# Mutating a nanobody against the toxin RelE

The target was RelE, the toxin of a bacterial addiction module, and the binder was a 124-residue nanobody.

Target sequence: MSFNIERTDKFSKSLKKLAKKYKNIKKDYQYLLEILNDKNHNAIQVTENIYKIRLQNSSNPKGKSSGFRVIYFFKTKADTLYLLDIFSKNEIDNVKAHKLIEMAKSCR

Starting design: EVQLLESGGGLVQPGGSLRLSCAASGFTFSDFFMSWVRQAPGKGPEWVSGIDDLGNATYYARSVEGRFTISRDNSKNTLYLQMNSLRAEDTAVYYCAKLRPGSVNLNLNGIDHRGQGTLVTVSS

Predicted complex (target, then binder):
Amino acid sequence: MSFNIERTDKFSKSLKKLAKKYKNIKKDYQYLLEILNDKNHNAIQVTENIYKIRLQNSSNPKGKSSGFRVIYFFKTKADTLYLLDIFSKNEIDNVKAHKLIEMAKSCR
Amino acid sequence: EVQLLESGGGLVQPGGSLRLSCAASGFTFSDFFMSWVRQAPGKGPEWVSGIDDLGNATYYARSVEGRFTISRDNSKNTLYLQMNSLRAEDTAVYYCAKLRPGSVNLNLNGIDHRGQGTLVTVSS
């Protein structure tokens, strides 16, 4: 099953910032795109049509609890998945959640 | 006006190599994911390879992984495909493809423009 996958500017900036800290993130991002393009994915719903998926952090192989969190918005009518943000577990905060909801509203 | 001009195709023996180039104009090249797509005679199009906007992440179909290398030079608005260890089944017209803004698809979805193509023939 395929659908459109698009990234937002916020996602791209967050990935670039994480790349300064996590040298192997290129491999992890490649894996993310592969699972989104080729396979079913498991995600936890955060709010209406906004989902969280866990991504292993290969720069820190101590397990999934130290991984990345990827937030996406799936717009069912457009059959499009919007990558909203990515961050490490240590960088999660509530301010980002409000901004992600605003970003989802601008995905038309 | 978006323009994609492929070059570098030709006739090569099995096991040989070719390097394809794609000159891009009419858009800000460095803002977009790019792909190579091929179409063999009598077959539908096949996604071959993709590369992110900065050239840091590259992606390949399993049929070409380990043999083909995608790259880009954003200062020259040029996309490349180095093809090594060519096989008869690689015979196809190869198209440079631009994805629409924000698209990161690693398949035929998301492509909004492609060039006229360059023919690669692998034959003994």
């Amino acid at each position: 099953m395929s659908f459109n996958i698009e990234r937002t500017d916020k996602f791209s900036k967050s990935l670039k910032k994480l790349a300064k800290k996590y040298k192997n993130i290129k491999k992890d991002y490649q894996y993310l795109l592969e699972i989104l393009n080729d396979k079913n994915h498991n995600a936890i719903q955060v709010t209406e049509n906004i989902y969280k998926i866990r991504l292993q952090n290969s720069s820190n192989p101590k397990g999934k609890s130290s991984g990345f969190r990827v937030i996406y918005f799936f717009k069912t009518k457009a059959d499009t998945l919007y990558l909203l943000d990515i961050f490490s577990k240590n960088e999660i905060d509530n301010v980002k959640a409000h901004k992600l909801i605003e970003m989802a509203k601008s995905c038309r | 006006e978006v323009q994609l001009l492929e070059s570098g195709g030709g006739l090569v023996q099995p096991g040989g190599s070719l390097r394809l180039s794609c000159a891009a104009s009419g858009f800000t090249f460095s803002d977009f994911f790019m792909s190579w797509v091929r179409q063999a005679p009598g077959k539908g199009p096949e996604w071959v390879s993709g590369i992110d906007d900065l050239g840091n992440a590259t992606y390949y179909a399993r049929s070409v992984e380990g043999r083909f290398t995608i790259s880009r030079d954003n200062s020259k608005n040029t996309l490349y495909l180095q093809m090594n260890s060519l096989r008869a089944e690689d015979t196809a017209v190869y198209y440079c493809a631009k994805l629409r803004p924000g698209s990161v698809n690693l398949n035929l979805n998301g492509i909004d423009h492609r060039g006229q193509g360059t023919l690669v023939t692998v034959s003994s």

Every structure and every verdict on binding came from computation, with nothing measured. Residues are numbered sequentially along each chain, not by an antibody scheme.

The starting design sat on RelE mainly through CDR2 and CDR3. In CDR3, Gly102 and Val104 paired backbone to backbone with Arg7 and Ile5 on the target's N-terminal strand. Binder Arg100, Asn105 and Asn109 made polar contacts along the same stretch, while Leu106 and Asn107 reached Asn37 on a target helix. In CDR2, Asp53 formed a salt bridge with target Arg7, and residues 56 to 59 lay along that helix. Phe33 of CDR1 rested against target Arg7 and Leu33.

## 1. Tyr59Met

Tyr59Met appeared beneficial to predicted binding. The CDR2 tyrosine had rested on target Gln30 and Leu33, whereas methionine lay farther along, against Glu34 and Asp38. Binder Val104 also gained a backbone hydrogen bond to target Asn37. A flexible side chain may have followed the helix surface better than a rigid ring. This mutant became the working design.

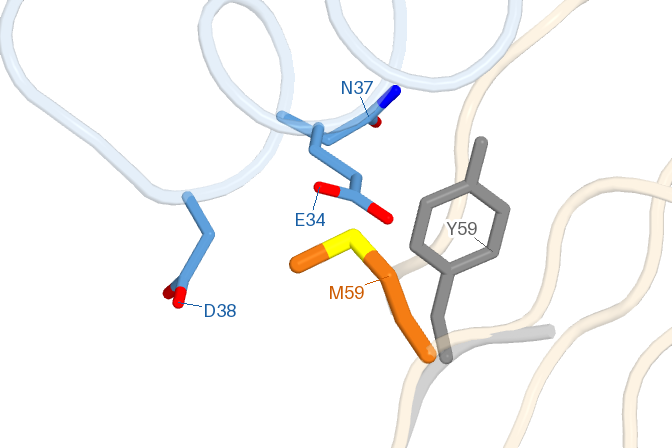
Tyr59Met near target Glu34, Asn37 and Asp38, with the old binder laid onto the new pose (old side chain gray, new one orange, target residues blue). Only one of the repeated predictions is pictured each time, with dashes for its possible hydrogen bonds; the text follows the consensus of the predictions, so the two can differ.

## 2. Val104Thr

In the working design, Val104Thr seemed strongly unfavorable to modelled binding. Besides its backbone hydrogen bonds, the valine had nestled among target Ile5, Arg7 and Leu33. The mutant could not be placed reliably. Threonine is nearly the same shape, so the likely cost was a hydroxyl in a largely nonpolar spot.

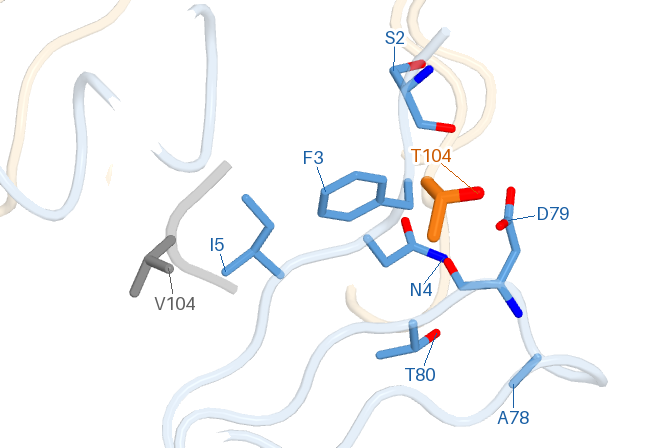
Val104Thr laid onto the earlier pose, with target residues including Phe3, Asn4 and Ile5.

## 3. Asn105Ser

My read on the prediction for Asn105Ser: probably a large loss in affinity. The asparagine had hydrogen-bonded to the backbone of target Phe3 and Ile5 and leaned on Asn4 and Ile5. No dependable pose emerged with serine, which was perhaps too short to bridge those backbone groups as an amide can.

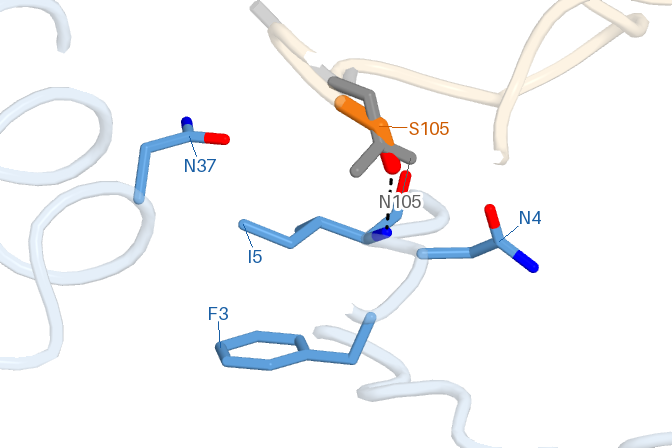
Asn105Ser beside target Phe3, Asn4, Ile5 and Asn37.

## 4. Leu106Arg

Computed for Leu106Arg: much weaker binding to the target. This CDR3 leucine had covered target Leu33 and Asn37, with a backbone hydrogen bond to the latter. The mutant's position was uncertain, but a long, charged side chain was plausibly a poor substitute in a leucine-to-leucine contact.

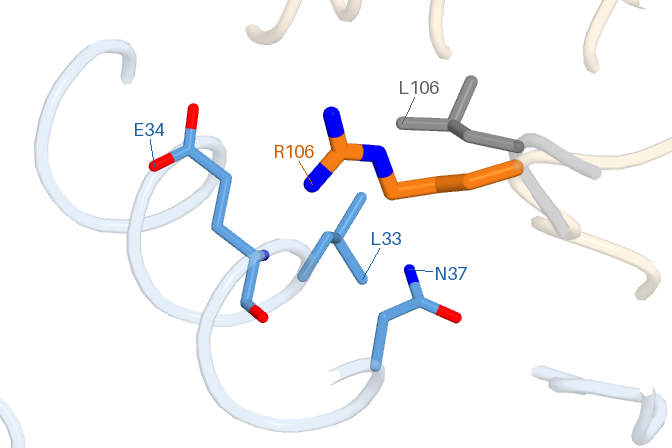
Leu106Arg beside target Leu33, Glu34 and Asn37.

## 5. Arg100Asp

Predicted affinity for Arg100Asp: a steep decline from the working design. The arginine had made a hydrogen bond to target Asn4 and a salt bridge with Glu6. The mutant gave no trustworthy complex. Aspartate presumably both removed the ion pair and put a negative charge near the glutamate.

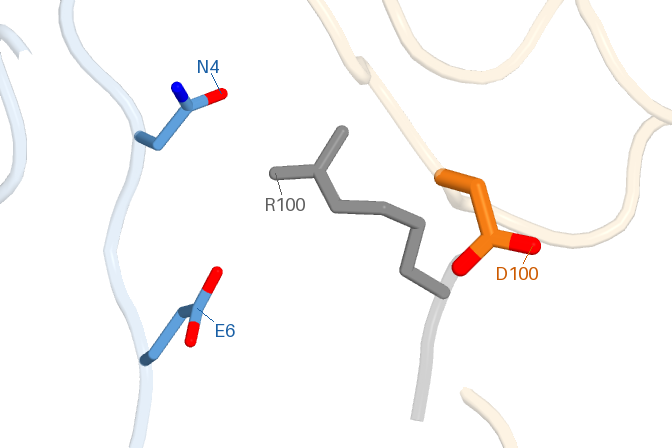
Arg100Asp laid onto the earlier pose, with target Asn4 and Glu6.

## 6. Val104Tyr

The Val104Tyr mutant was entered as a severely impaired binder in the prediction. Valine had fitted between target Ile5, Arg7 and Leu33, and tyrosine left the pose unresolved. The ring may have been too bulky to allow backbone pairing. Together with the threonine result, this suggested a site selective for both size and nonpolar character.

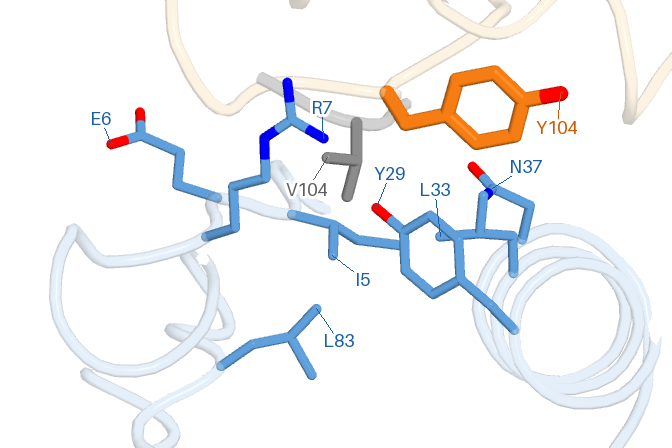
Val104Tyr laid onto the earlier pose, with target residues including Ile5, Arg7, Tyr29 and Leu33.

## 7. Asp53Met

Asp53Met appeared highly detrimental to computed binding. The CDR2 aspartate had paired with target Arg7, a salt bridge that uncharged methionine cannot form. That loss was the likeliest cause, although the mutant's own contacts could not be established.

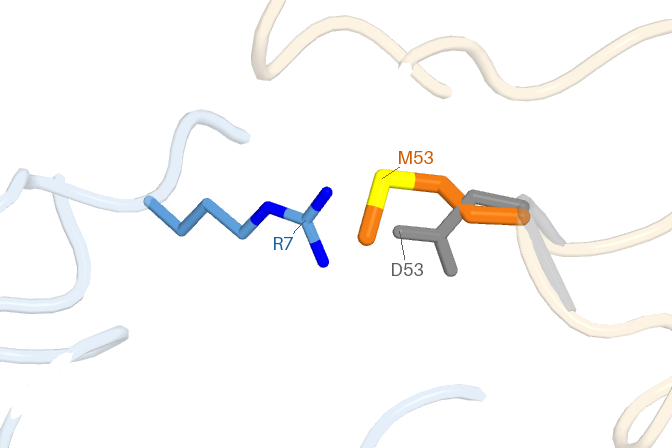
Asp53Met laid onto the earlier pose, with target Arg7.

## 8. Arg100Ser

It seemed that Arg100Ser, placed in the working design, was very unfavorable to predicted binding. Serine lacks the reach and charge with which arginine had engaged target Asn4 and Glu6, and no convincing pose resulted. Since a neutral residue also fared badly, repulsion was probably not the whole explanation for Arg100Asp.

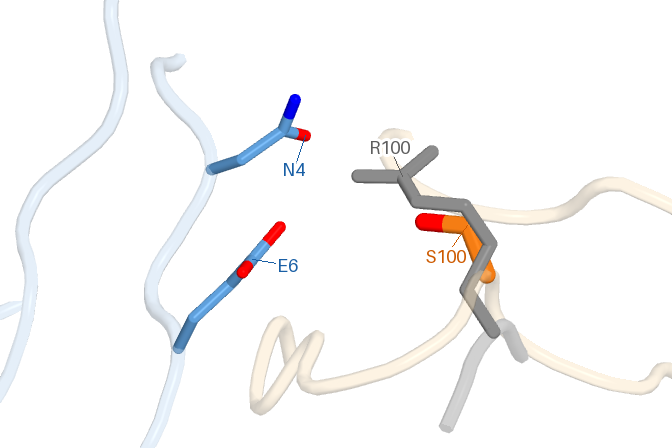
Arg100Ser beside target Asn4 and Glu6.

## 9. Asp53Asn

My read on Asp53Asn: probably a loss in modelled affinity. Asparagine kept the shape of aspartate without the charge that had attracted target Arg7, and the binder's placement became doubtful. The drop was smaller than with methionine, suggesting that polarity partly compensated for the missing charge.

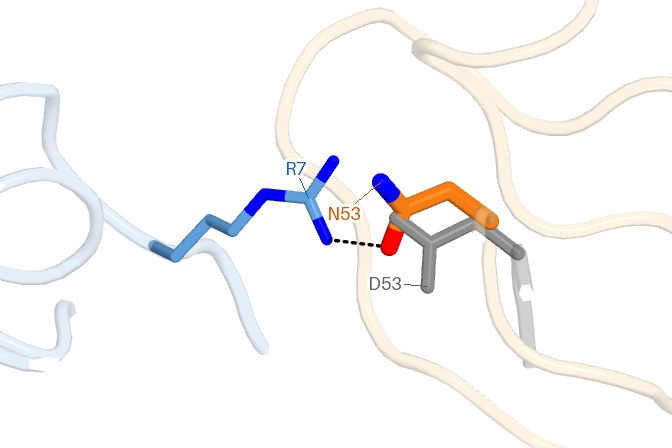
Asp53Asn beside target Arg7.

## 10. Asn105Ser + Leu106Arg

Computed for Asn105Ser + Leu106Arg: far weaker binding. The original pair had linked the target's backbone at Phe3 and Ile5 to its helix at Leu33 and Asn37. The double mutant had no reliable pose. Each mutation had been damaging alone, and neither rescued the other.

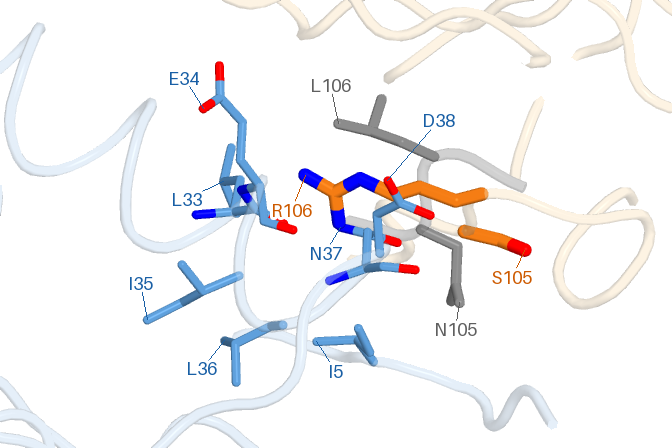
Asn105Ser + Leu106Arg laid onto the earlier pose, with target residues including Ile5, Leu33, Glu34 and Asn37.

## 11. Asn105Gln

Expected affinity for Asn105Gln: a sharp decline from the working design. Glutamine retained the amide that had bonded to the backbone of target Phe3 and Ile5, yet the complex was poorly defined. One extra methylene may have pushed that group out of register. Taken with the serine result, this pointed to a need for exact geometry.

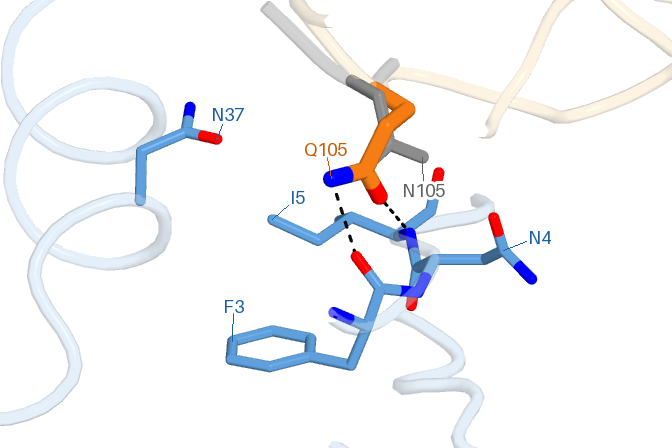
Asn105Gln beside target Phe3, Asn4, Ile5 and Asn37.

## 12. Asp53Glu + Pro101Lys

For the Asp53Glu + Pro101Lys mutant, the computed verdict was an improved binder. Glu53 kept the salt bridge with target Arg7, while CDR3 position 101 made no lasting target contact before or after. Binder Met59 lost its contact with target Asp38, and binder Val104 its hydrogen bond to target Asn37.

These contacts did not explain the gain. A longer acid or a loop freed of proline might have helped, but neither was tested alone. Both mutations joined the working design.

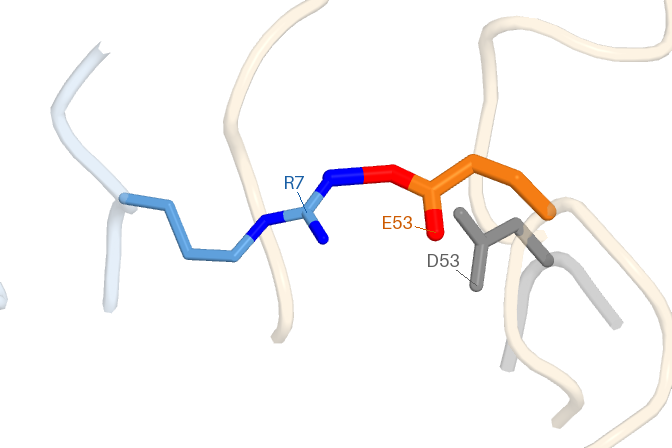
Asp53Glu beside target Arg7.

## 13. Met59Lys + Asn105Phe

Met59Lys + Asn105Phe appeared severely detrimental to predicted binding. Met59 had by then been lying against target Gln30, Leu33 and Glu34, and Asn105 still bonded to the target's backbone. The mutant could not be positioned with confidence. A phenyl ring cannot make those hydrogen bonds, which fitted the earlier losses at position 105, but the lysine's share remained unknown.

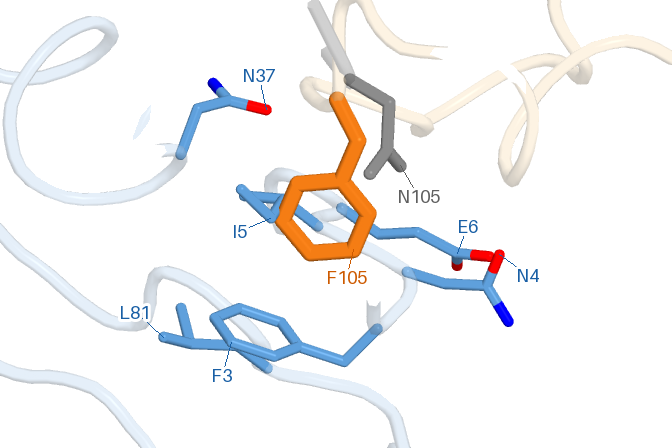
Asn105Phe laid onto the earlier pose, with target residues including Phe3, Asn4 and Ile5.

## 14. Ser103Asn + Asn109Asp

In the working design, Ser103Asn + Asn109Asp seemed unfavorable to computed binding. In CDR3, Ser103 had only grazed target Ile5 and Glu6, whereas Asn103 hydrogen-bonded to target Asn4. Position 109 traded a hydrogen bond to the backbone of target Phe3 for one to Ser2.

Elsewhere, binder Asn56 exchanged packing for a backbone hydrogen bond at target Lys26, binder Phe33 left target Leu33, and binder Arg100 lost its salt bridge with target Glu6. Those losses may have outweighed the new bonds, though neither mutation could be singled out.

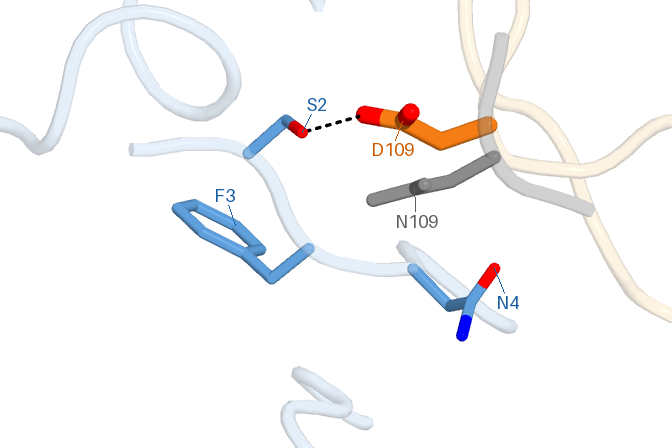
Asn109Asp beside target Ser2, Phe3 and Asn4.

## 15. Leu106Arg

My read on Leu106Arg, now in the updated working design: probably a large loss in predicted affinity. Leucine had still been resting on target Leu33 and Asn37, and arginine again yielded no settled pose. The mutations at 53 and 101 had apparently made this site no more tolerant.

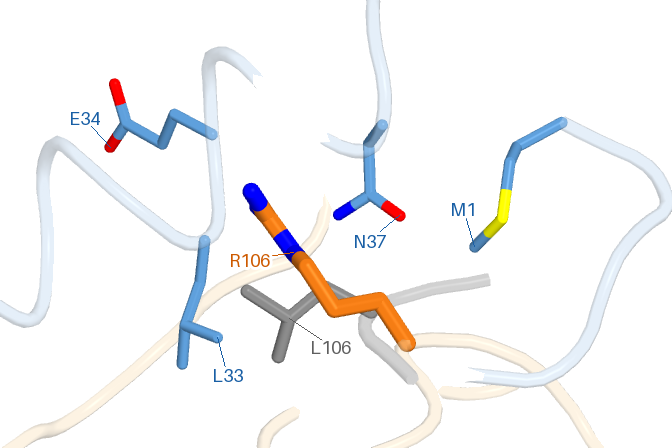
Leu106Arg with target Met1, Leu33, Glu34 and Asn37.

## 16. Asn56Asp

Computed for Asn56Asp: weaker binding to the target. This CDR2 residue stayed against target Lys26 and added a salt bridge to it, so the contacts did not account for the decline. Possibly the ion pair failed to repay the cost of stripping water from the two charges.

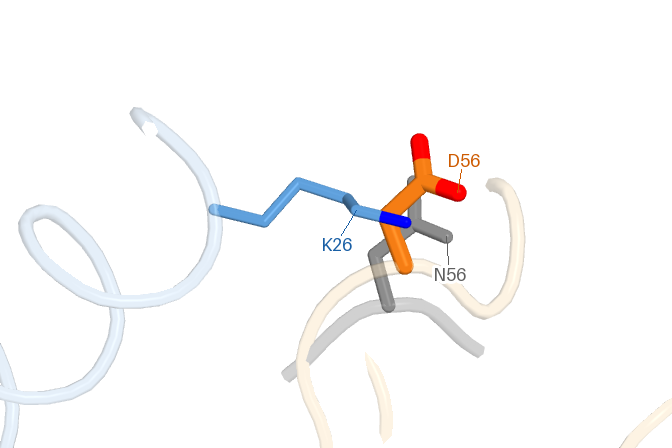
Asn56Asp beside target Lys26.

## 17. Asp52Trp + Glu53Asp

Modelled affinity for Asp52Trp + Glu53Asp: a large decline from the working design. Asp52 had only brushed target Tyr29, while Glu53 paired with target Arg7. The mutant's arrangement was unclear. Aspartate at 53 had made that salt bridge earlier, so I suspected the bulky tryptophan, but it was never tested separately.

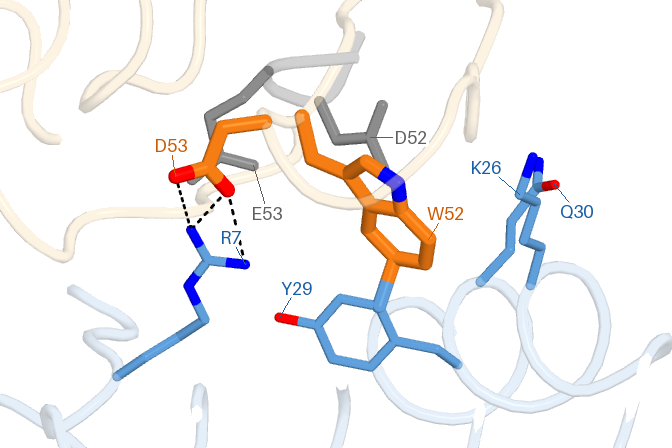
Asp52Trp + Glu53Asp with target Arg7, Lys26, Tyr29 and Gln30.

## 18. Asp52Ser

The entry for Asp52Ser was a greatly impaired binder, as predicted by computation. No credible pose was found, and the aspartate's faint contact with target Tyr29 did not explain so large an effect. Serine adds no bulk, so the carboxylate itself may have mattered, either by shaping CDR2 or by attracting positive charge on the target.

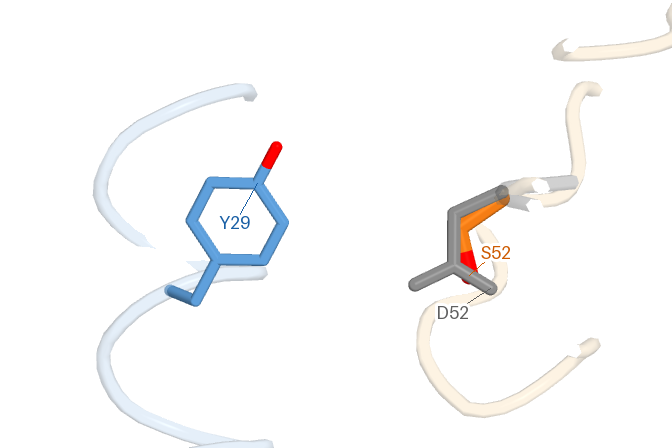
Asp52Ser beside target Tyr29.

## 19. Gly55Leu

Gly55Leu appeared beneficial to predicted binding. The CDR2 glycine had made no persistent contact, whereas leucine settled against target Leu15, Lys26 and Tyr29. Binder Asp52 gained a salt bridge with target Arg7, plus a hydrogen bond and packing with target Tyr29. In exchange, binder Phe33 and Asn56 lost their packing against target Leu33 and Lys26, respectively, and binder Arg100 lost its hydrogen bond to target Asn4. Leucine probably filled a vacant nonpolar patch and seated CDR2 more closely. The mutation was kept.

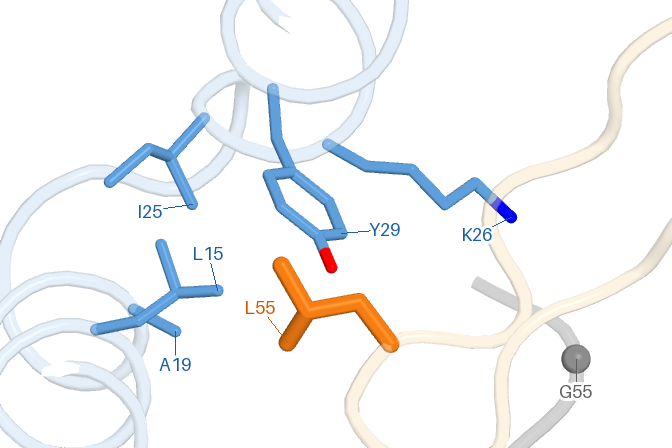
Gly55Leu among target Leu15, Ala19, Ile25, Lys26 and Tyr29, with the old binder laid onto the new pose.

## The final design

The best design carried Asp53Glu + Gly55Leu + Tyr59Met + Pro101Lys. It was predicted to bind far better than the start, with moderate confidence in the modelled interface.

Final sequence: EVQLLESGGGLVQPGGSLRLSCAASGFTFSDFFMSWVRQAPGKGPEWVSGIDELLNATMYARSVEGRFTISRDNSKNTLYLQMNSLRAEDTAVYYCAKLRKGSVNLNLNGIDHRGQGTLVTVSS

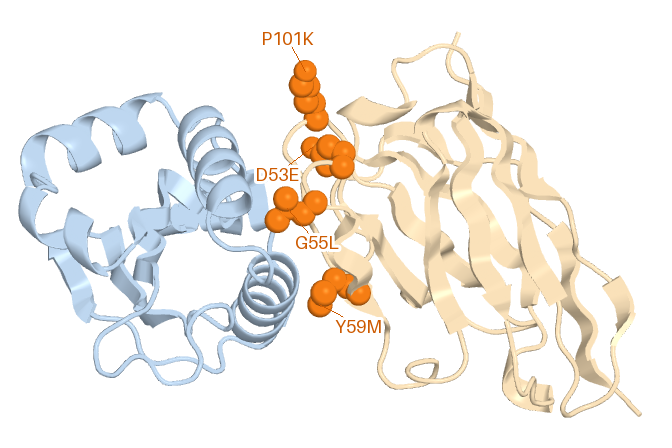
The whole final complex, with the target pale blue, the binder pale orange and the side chains that differ from the start as orange spheres.

## What RelE wanted from a binder

The predictions favored a CDR3 that paired with the target's N-terminal strand through the backbones of Gly102 and Val104. They preferred compact, nonpolar valine at 104, the short amide of asparagine at 105, and leucine at 106 against target Leu33 and Asn37. Arginine was preferred at 100 when tested, although it was not among the final contacts.

In CDR2, they favored acids at 52 and 53 facing target Arg7, leucine at 55 against target Leu15, Lys26 and Tyr29, and methionine over tyrosine at 59 along the helix.

They argued against neutralizing either acid, adding polarity or bulk at 104, resizing 105, or placing arginine at 106. An extra polar contact was not sufficient reason for a mutation: aspartate at 56 gained a salt bridge and still lowered predicted binding.